The target was a virion structural protein, possibly just one domain of it.

Target sequence: MIIKLSPYAPLPGSDERLVLARVGEVLTVNGQSFDFTPLPEGGELPAEAIGSEWFAGPVVRREGRLEFSLRLPLADGASAAARFPEPMLIEADGPVELPR

Starting nanobody, numbered sequentially along the chain: DVQLQASGGGSVQAGGSLRLSCVASQNLSFSAALGWYRQVPGSQRERVALIWFRYIEYAGSVEGRFTISRDNAKNSIYLQMNNLKPEDSAVYYCRARGRGDYWGQGTQVTVSS

Predicted structure:
């Protein structure tokens, strides 16, 4: 999986957090599982079709890999890595470590 | 394992309507890709309708006449077929795809002139 992050500043007093985990081609976003196994090579699923505000762009499959664009809520004092995140290559199952 | 049971096929005159139903043996994930396919002898199966998340797609030959829907409470997928034509005659199959890839047994639709 390739995960692109789109950082944003939550409203004051908000405690919005993004918690990700991977199992194969299933991405769990804040406890909700999204199975993209049906997406064919070269296929694209628009973000609005997914029904989750956590997706900032389409989900695509390129060269056998799923590519996601997710919104990243910034905490107070967020690092440069969180404010300007690089795309992440995720090859292992389990929790996904996000920049803080 | 998920088992899919398709029903609602039959014979109808051109211009008529049929509603196909497909019942799953267990809850279908909201992320499962659900579809209806049809096959005439000597041809490959063709997808006529897909519903996946909020995405809905139809084959051009049936768009405006067929409607796919799902009822999560009944673990069911439907295909409403209106203004049927003789070329819609086929065996119709439902499919659920996600962690597994499951097909229903076919139901015959025959449209007479």
């Amino acid at each position: 999986m390739i995960i692109k992050l789109s950082p944003y500043a939550p409203l004051p007093g908000s405690d919005e957090r993004l918690v990700l985990a991977r199992v194969g081609e299933v991405l769990t976003v804040n406890g909700q599982s999204f199975d993209f196994t049906p997406l064919p090579e070269g296929g694209e699923l628009p973000a609005e079709a997914i029904g989750s505000e956590w997706f900032a762009g389409p989900v695509v499959r390129r060269e056998g890999r799923l590519e996601f664009s997710l919104r990243l809520p910034l905490a107070d004092g967020a690092s440069a890595a969180a404010r300007f995140p690089e795309p992440m290559l995720i090859e292992a199952d389990g929790p996904v470590e996000l920049p803080r | 394992d998920v088992q899919l049971q398709a029903s609602g096929g039959g014979s109808v005159q051109a211009g008529g309507s049929l509603r196909l139903s497909c019942v799953a043996s267990q809850n279908l994930s909201f992320s499962a890709a659900l579809g209806w396919y049809r096959q005439v002898p000597g041809s490959q199966r063709e997808r006529v309708a897909l519903i996946w998340f909020r995405y809905i797609e139809y084959a051009g030959s049936v768009e405006g006449r067929f409607t796919i829907s799902r009822d999560n409470a009944k673990n069911s997928i439907y295909l409403q077929m209106n203004n049927l034509k003789p070329e819609d005659s086929a065996v119709y199959y439902c499919r659920a795809r996600g962690r597994g890839d499951y097909w229903g047994q076919g139901t015959q639709v025959t449209v007479s002139s």

All structures and binding effects here were computed, not measured, and could be mistaken.

## Round 1: positions 55 and 97

We looked at two binder swaps, Y to R at position 55 and R to K at position 97, and the predicted call was reduced binding. Y55, in CDR2, had rested against target L45, and R97, in CDR3, against target P38. The variant could not be placed reliably, though a charged arginine seemed a poor partner for leucine. The starting design remained the parent sequence.

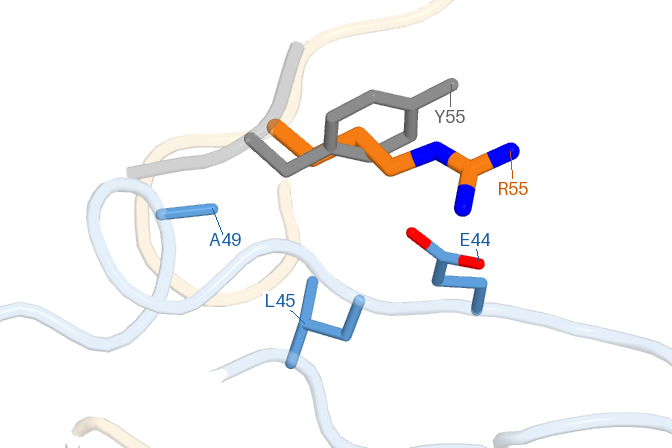
Y to R at position 55 near target E44, L45 and A49, with the old side chain gray, the new one orange and target residues blue. Here and below, any dashes link polar atoms that lie close in one sampled model; the text goes by what most predictions agree on, which may be fewer bonds.

## Round 2: positions 53, 55 and 97

With F to L at position 53, Y to W at 55 and R to V at 97, the binder was expected to bind far less avidly. F53, in CDR2, had nestled among target F34, F36, L45 and I50. All the replacements were hydrophobic, yet no dependable binding arrangement emerged, and none was kept.

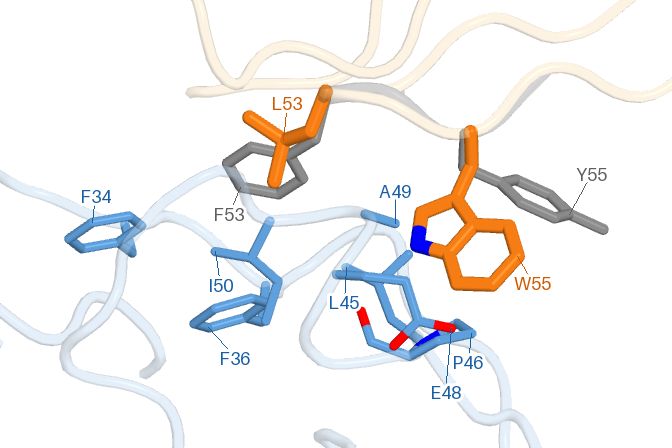
F to L at position 53 and Y to W at 55, overlaid on the earlier pose near target F34, F36, L45 and I50.

## Round 3: positions 30, 53 and 99

If F to P at position 30, F to L at 53 and R to S at 99 were made, the prediction ran, binding would be compromised. F30, in CDR1, had lain along target Q32, S33 and F34, while R99, in CDR3, had hydrogen-bonded through its backbone to target D35. Proline offers less surface and restricts a loop, but the variant's position was too uncertain to confirm a cause. The parent sequence stood.

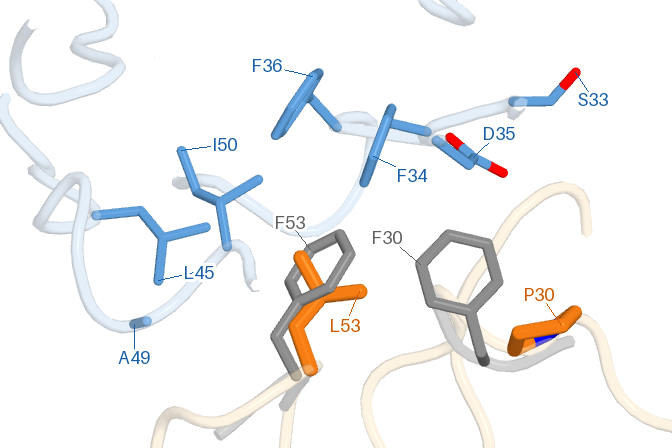
F to P at position 30 and F to L at 53, near target S33, F34, F36 and I50.

## Round 4: positions 33 and 52

Next came A to I at position 33 and W to R at 52, and the predicted call was much weaker binding. A33, in CDR1, had touched target P38, and W52, in CDR2, had spanned target F36, P38, L39 and L45. No trustworthy pose remained. Putting a charge on that greasy patch was a plausible cost, as was crowding at 33, and both swaps were dropped.

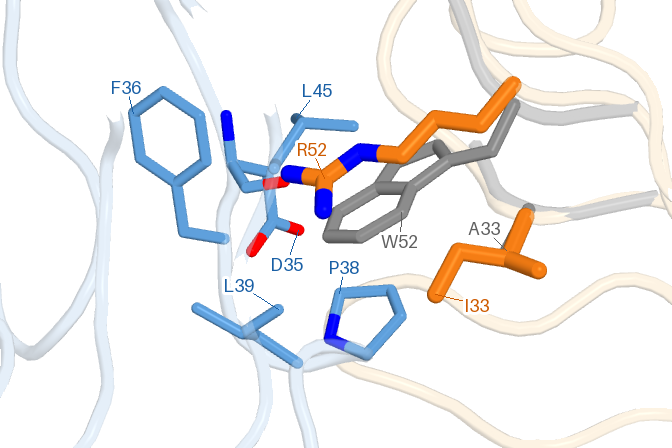
A to I at position 33 and W to R at 52, overlaid on the earlier pose near target F36, P38, L39 and L45.

## Round 5: positions 53 and 97

With F to L at position 53 and R to W at 97, the binder was predicted to bind far more avidly. Of the hydrophobic cluster that F53 had touched, L53 kept only target I50. W97 met target P38, as arginine had, but a flat aromatic ring is a natural partner for proline, which may have helped. Leucine had already appeared in two losing combinations, and neither swap was tested alone, so the credit stayed shared. This became the parent sequence.

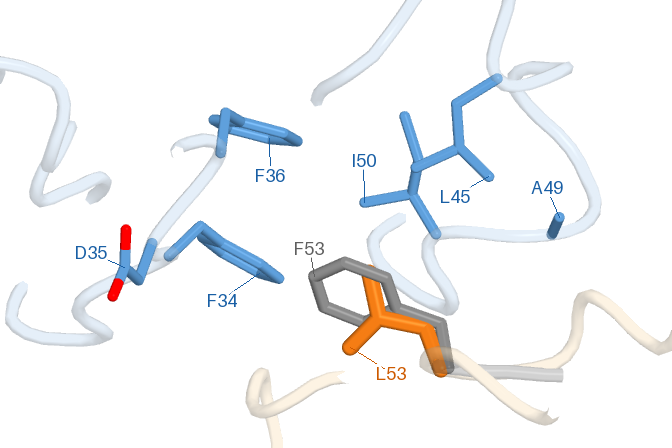
F to L at position 53, near target F34, F36, L45 and I50.

## Round 6: positions 54, 55 and 99

If R to G at position 54, Y to W at 55 and R to L at 99 were made, predicted binding would be badly compromised. R54, in CDR2, had leaned on target A49 and G51 and shared a backbone-to-backbone hydrogen bond with A49. Glycine can make that bond too, but may have loosened the loop. The variant had no reliable placement and was set aside.

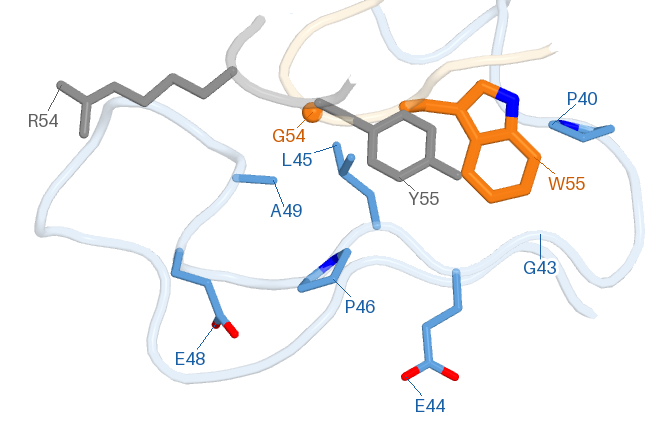
R to G at position 54 and Y to W at 55, near target E44, L45, E48 and A49.

## Round 7: positions 52, 53 and 55

We looked at W to I at position 52, L to V at 53 and Y to M at 55, and the predicted call was sharply reduced binding. These binder positions had covered the target's hydrophobic face from F36 to I50, and afterwards the pose was unresolved. Each replacement was nonpolar but smaller, suggesting that size and shape mattered too. Nothing carried forward.

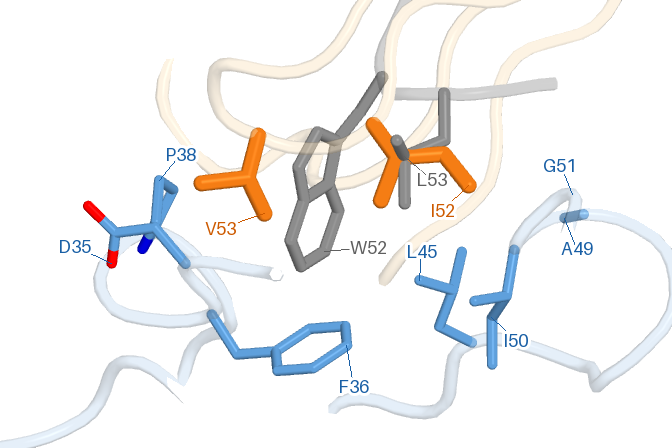
W to I at position 52 and L to V at 53, near target F36, P38, L45 and I50.

## Round 8: positions 30 and 53

With F to H at position 30 and L to I at 53, the binder was expected to hold the target much less tightly. Histidine put a more polar ring where F30 had met the target's Q32 to F34 strand, and isoleucine moved the branch point of the side chain facing target I50. Without a credible pose, these effects could not be separated. The parent sequence stayed.

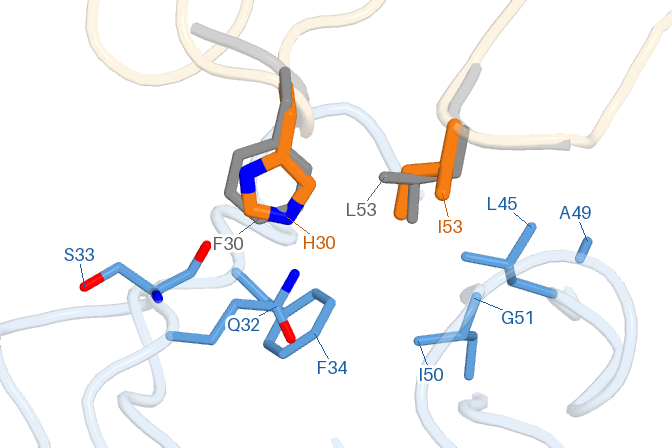
F to H at position 30 and L to I at 53, near target Q32, S33, F34 and I50.

## Round 9: positions 32, 34 and 53

If A to V at position 32, L to V at 34 and L to F at 53 were made, modelled binding would suffer greatly. Binder positions 32 and 34, in CDR1, had no stable target contact before or after. F53 regained target F34, F36 and L45, but the unchanged binder F30 lost its hold on target Q32, S33 and F34. The valines may have reshaped CDR1, since F30 and F53 had coexisted at the start. The variant was discarded.

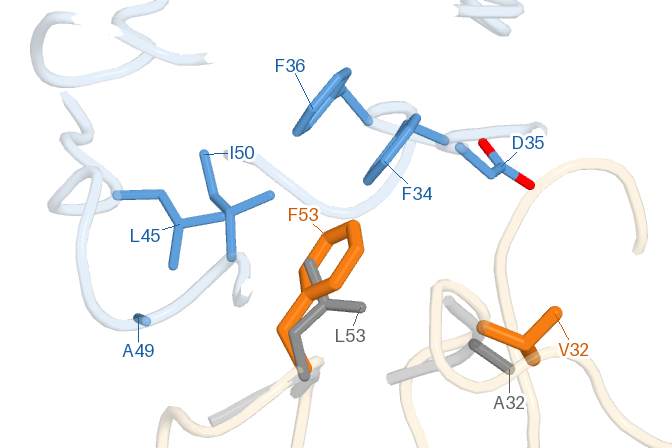
L to F at position 53 and A to V at 32, near target F34, F36, L45 and I50.

## Round 10: positions 32, 99 and 100

Then came A to T at position 32, R to T at 99 and G to N at 100, and the predicted call was enhanced binding. T99 kept the backbone hydrogen bond to target D35 and added another to the same residue, as suits a short hydroxyl side chain beside an aspartate. Binder positions 32 and 100 still made no lasting target contact, though they could have influenced loop shape. All three entered the parent sequence, in which L53 now touched target F34 as well as I50.

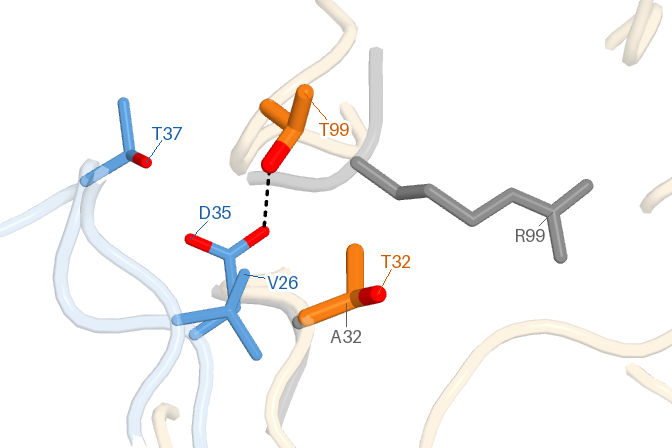
R to T at position 99 and A to T at 32, with target V26, D35 and T37.

## Round 11: positions 30, 53 and 99

With F to P at position 30, L to F at 53 and T to I at 99, the binder was predicted to bind less avidly. F53 again reached target F36 and L45. I99 rested against target V26 and D35, and the backbone at binder positions 98 and 99 gained hydrogen bonds to target T37. However, P30 left the target strand, threonine's extra bond to D35 vanished, and binder R54 lost target G51. Those losses apparently outweighed the gains, and the parent sequence was retained.

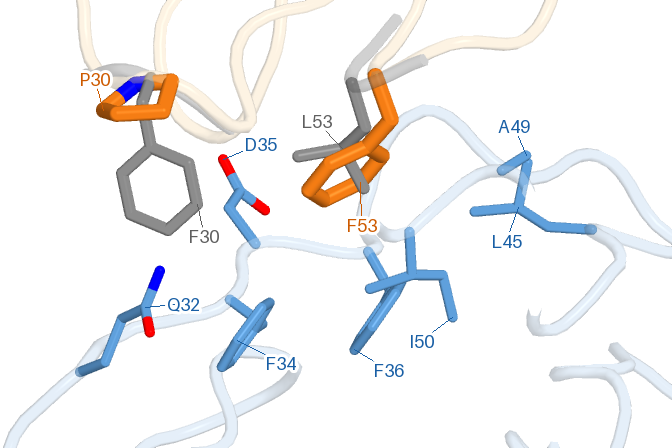
L to F at position 53 and F to P at 30, near target Q32, F34, F36 and I50.

## Round 12: positions 30, 53 and 55

If F to P at position 30, L to Y at 53 and Y to K at 55 were made, predicted binding would be severely compromised. Y53 filled the hydrophobic cluster and hydrogen-bonded to the backbone of target D35. But P30 again sat off the target, binder R54 lost target G51, and K55 met target L45 with a flexible, charged chain in place of a ring. A richer set of contacts at 53 was not enough, and the swaps were dropped.

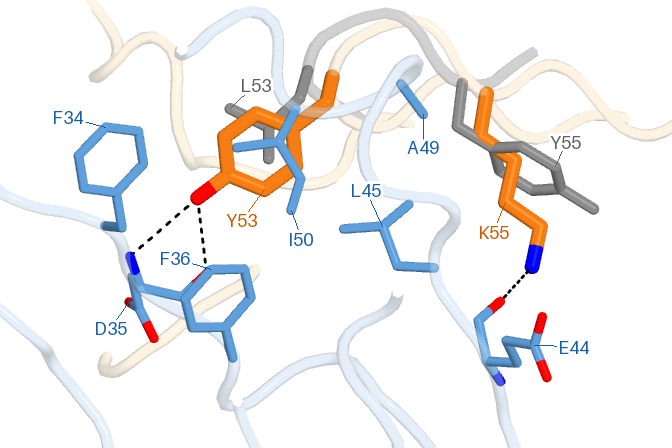
L to Y at position 53 and Y to K at 55, near target F34, D35, F36 and L45.

## Round 13: positions 33 and 97

We looked at A to S at position 33 and W to Y at 97, and the predicted call was essentially unchanged binding. Both new residues still touched target P38, and Y97 also reached target T37. One side chain stayed small and the other aromatic, which probably preserved the fit around the proline. The parent sequence kept A33 and W97.

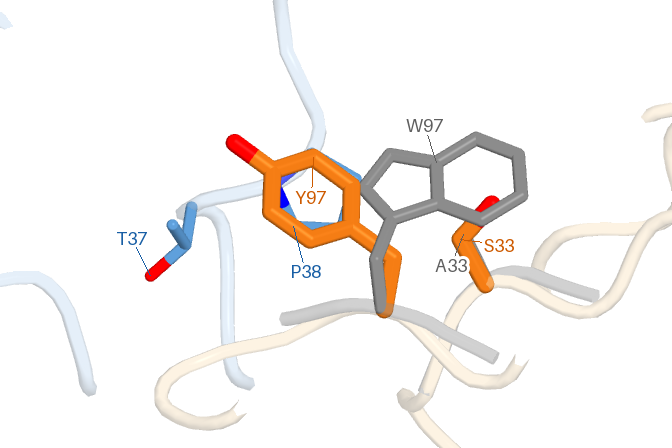
W to Y at position 97 and A to S at 33, near target T37 and P38.

## Round 14: positions 30 and 55

With F to L at position 30 and Y to Q at 55, the binder was expected to bind far less avidly. L30 did not maintain phenylalanine's contact with target Q32, S33 and F34. Q55 still touched target L45, but presumably covered it less well than a ring. Neither swap was adopted.

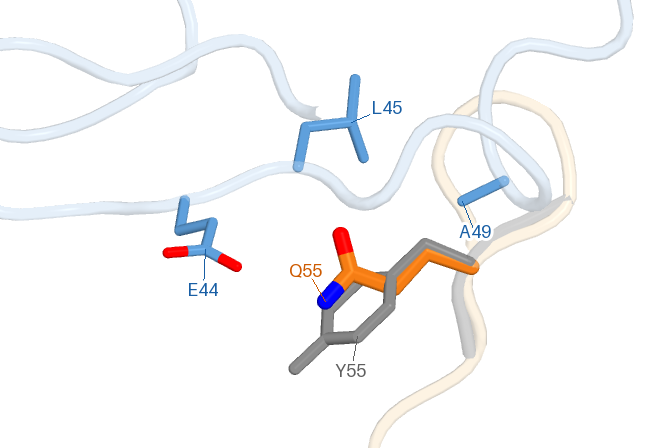
Y to Q at position 55, near target E44, L45 and A49.

## Round 15: positions 31 and 55

If S to D at position 31 and Y to K at 55 were made, computed binding would fall steeply. S31, in CDR1, had tucked against target F34 and D35 and hydrogen-bonded to the D35 backbone. An aspartate there might be repelled by D35, although the variant could not be positioned well enough to tell, and Y55 was lost too. The parent sequence stood.

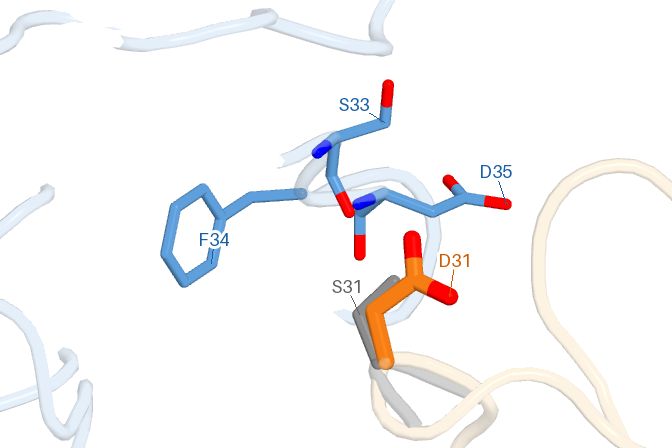
S to D at position 31, overlaid on the earlier pose near target S33, F34 and D35.

## Round 16: positions 52 and 97

Next were W to Y at position 52 and W to E at 97, and the predicted call was greatly reduced binding. Y52 kept target P38 and L45 and gained a hydrogen bond to the backbone of target D35, but gave up F36 and L39. E97 still touched target P38, now bringing a charge to it, and binder F30 lost target S33. The new bond seemed poor compensation for lost hydrophobic cover, and the variant was set aside.

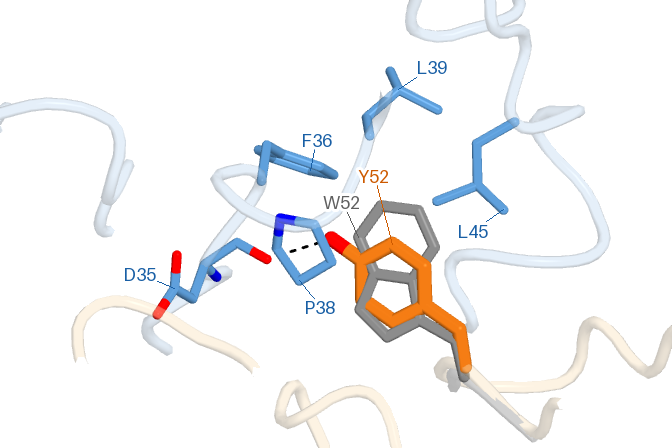
W to Y at position 52, near target D35, F36, P38, L39 and L45.

## Round 17: positions 30, 31 and 99

With F to M at position 30, S to L at 31 and T to K at 99, the binder was predicted to bind much more weakly. The swaps removed the ring beside target F34 and both hydroxyls near target D35. Lysine might in principle have paired with that aspartate, but no dependable pose emerged to show it. Nothing was kept.

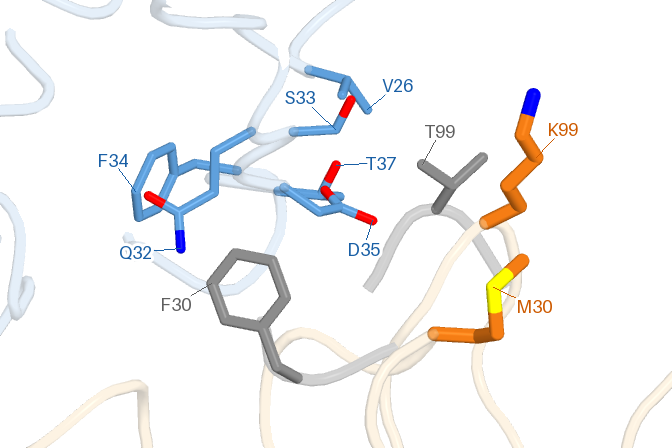
T to K at position 99 and F to M at 30, overlaid on the earlier pose near target Q32, F34, D35 and T37.

## Round 18: positions 54, 97 and 99

If R to H at position 54, W to F at 97 and T to N at 99 were made, predicted binding would be heavily compromised. H54 kept its backbone bond and contact with target A49 but lost G51, and F97 still met target P38. N99 retained the backbone bond to target D35 while trading the additional one for a bond to T37. These modest shifts did not readily explain so large a drop. The parent sequence was unchanged.

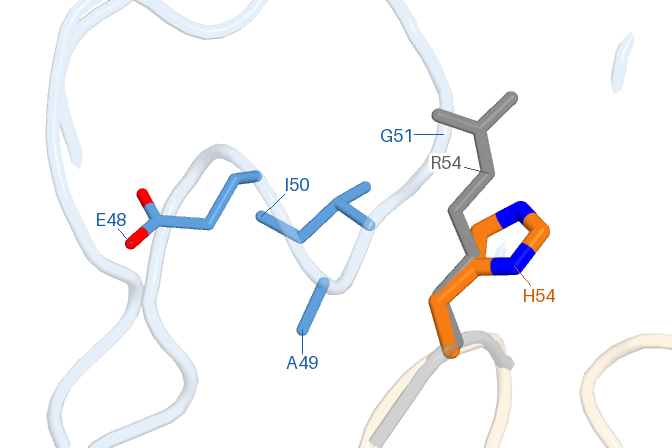
R to H at position 54, near target E48, A49, I50 and G51.

## Round 19: positions 98 and 99

We looked at G to W at position 98 and T to H at 99, and the predicted call was much poorer binding. G98, in CDR3, had only grazed target D35, T37 and P38, so there may have been little room for tryptophan, while histidine removed the hydroxyl near D35. The variant could not be placed with any certainty and was dropped.

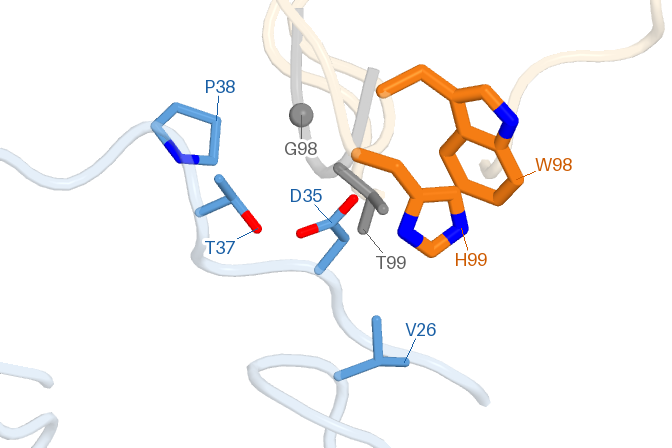
G to W at position 98 and T to H at 99, near target D35, T37 and P38.

## What the predictions favored

The best design was the parent sequence from round 10, carrying T32, L53, W97, T99 and N100. It was predicted to bind far better than the starting nanobody, with a confidently modelled interface.

Final sequence: DVQLQASGGGSVQAGGSLRLSCVASQNLSFSTALGWYRQVPGSQRERVALIWLRYIEYAGSVEGRFTISRDNAKNSIYLQMNNLKPEDSAVYYCRAWGTNDYWGQGTQVTVSS

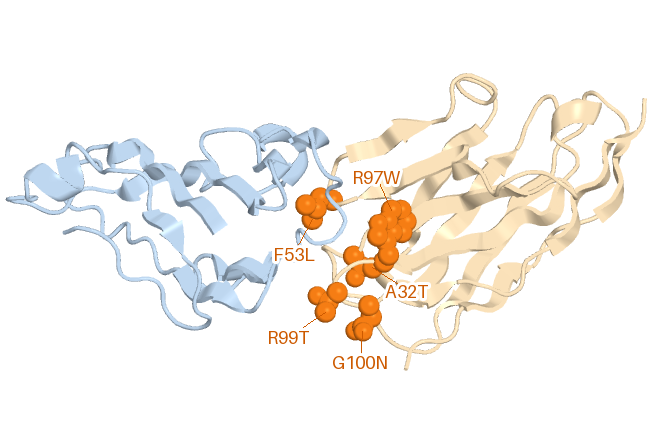
The whole final complex, with the target pale blue, the binder pale orange and side chains that differ from the start shown as orange spheres.

Because swaps always came in groups, the preferences at single positions were inferences. The predictions favored broad aromatic side chains on the target's exposed surfaces: binder F30 along Q32 to F34, W52 across F36, P38, L39 and L45, and Y55 on L45. Around target P38 they favored tryptophan or tyrosine at 97 with a small residue at 33. At 53, leucine against target F34 and I50 served in the best designs, even though larger rings touched more.

On the polar side, they favored small hydroxyl residues, S31 and T99, at target D35, along with R54 bonded through its backbone to target A49 and glycine at 98. They argued against replacing F30, shrinking W52 or Y55, putting charge at 31, 52, 55 or 97, adding bulk at 31, 33 or 98, and accepting new contacts at the price of established ones.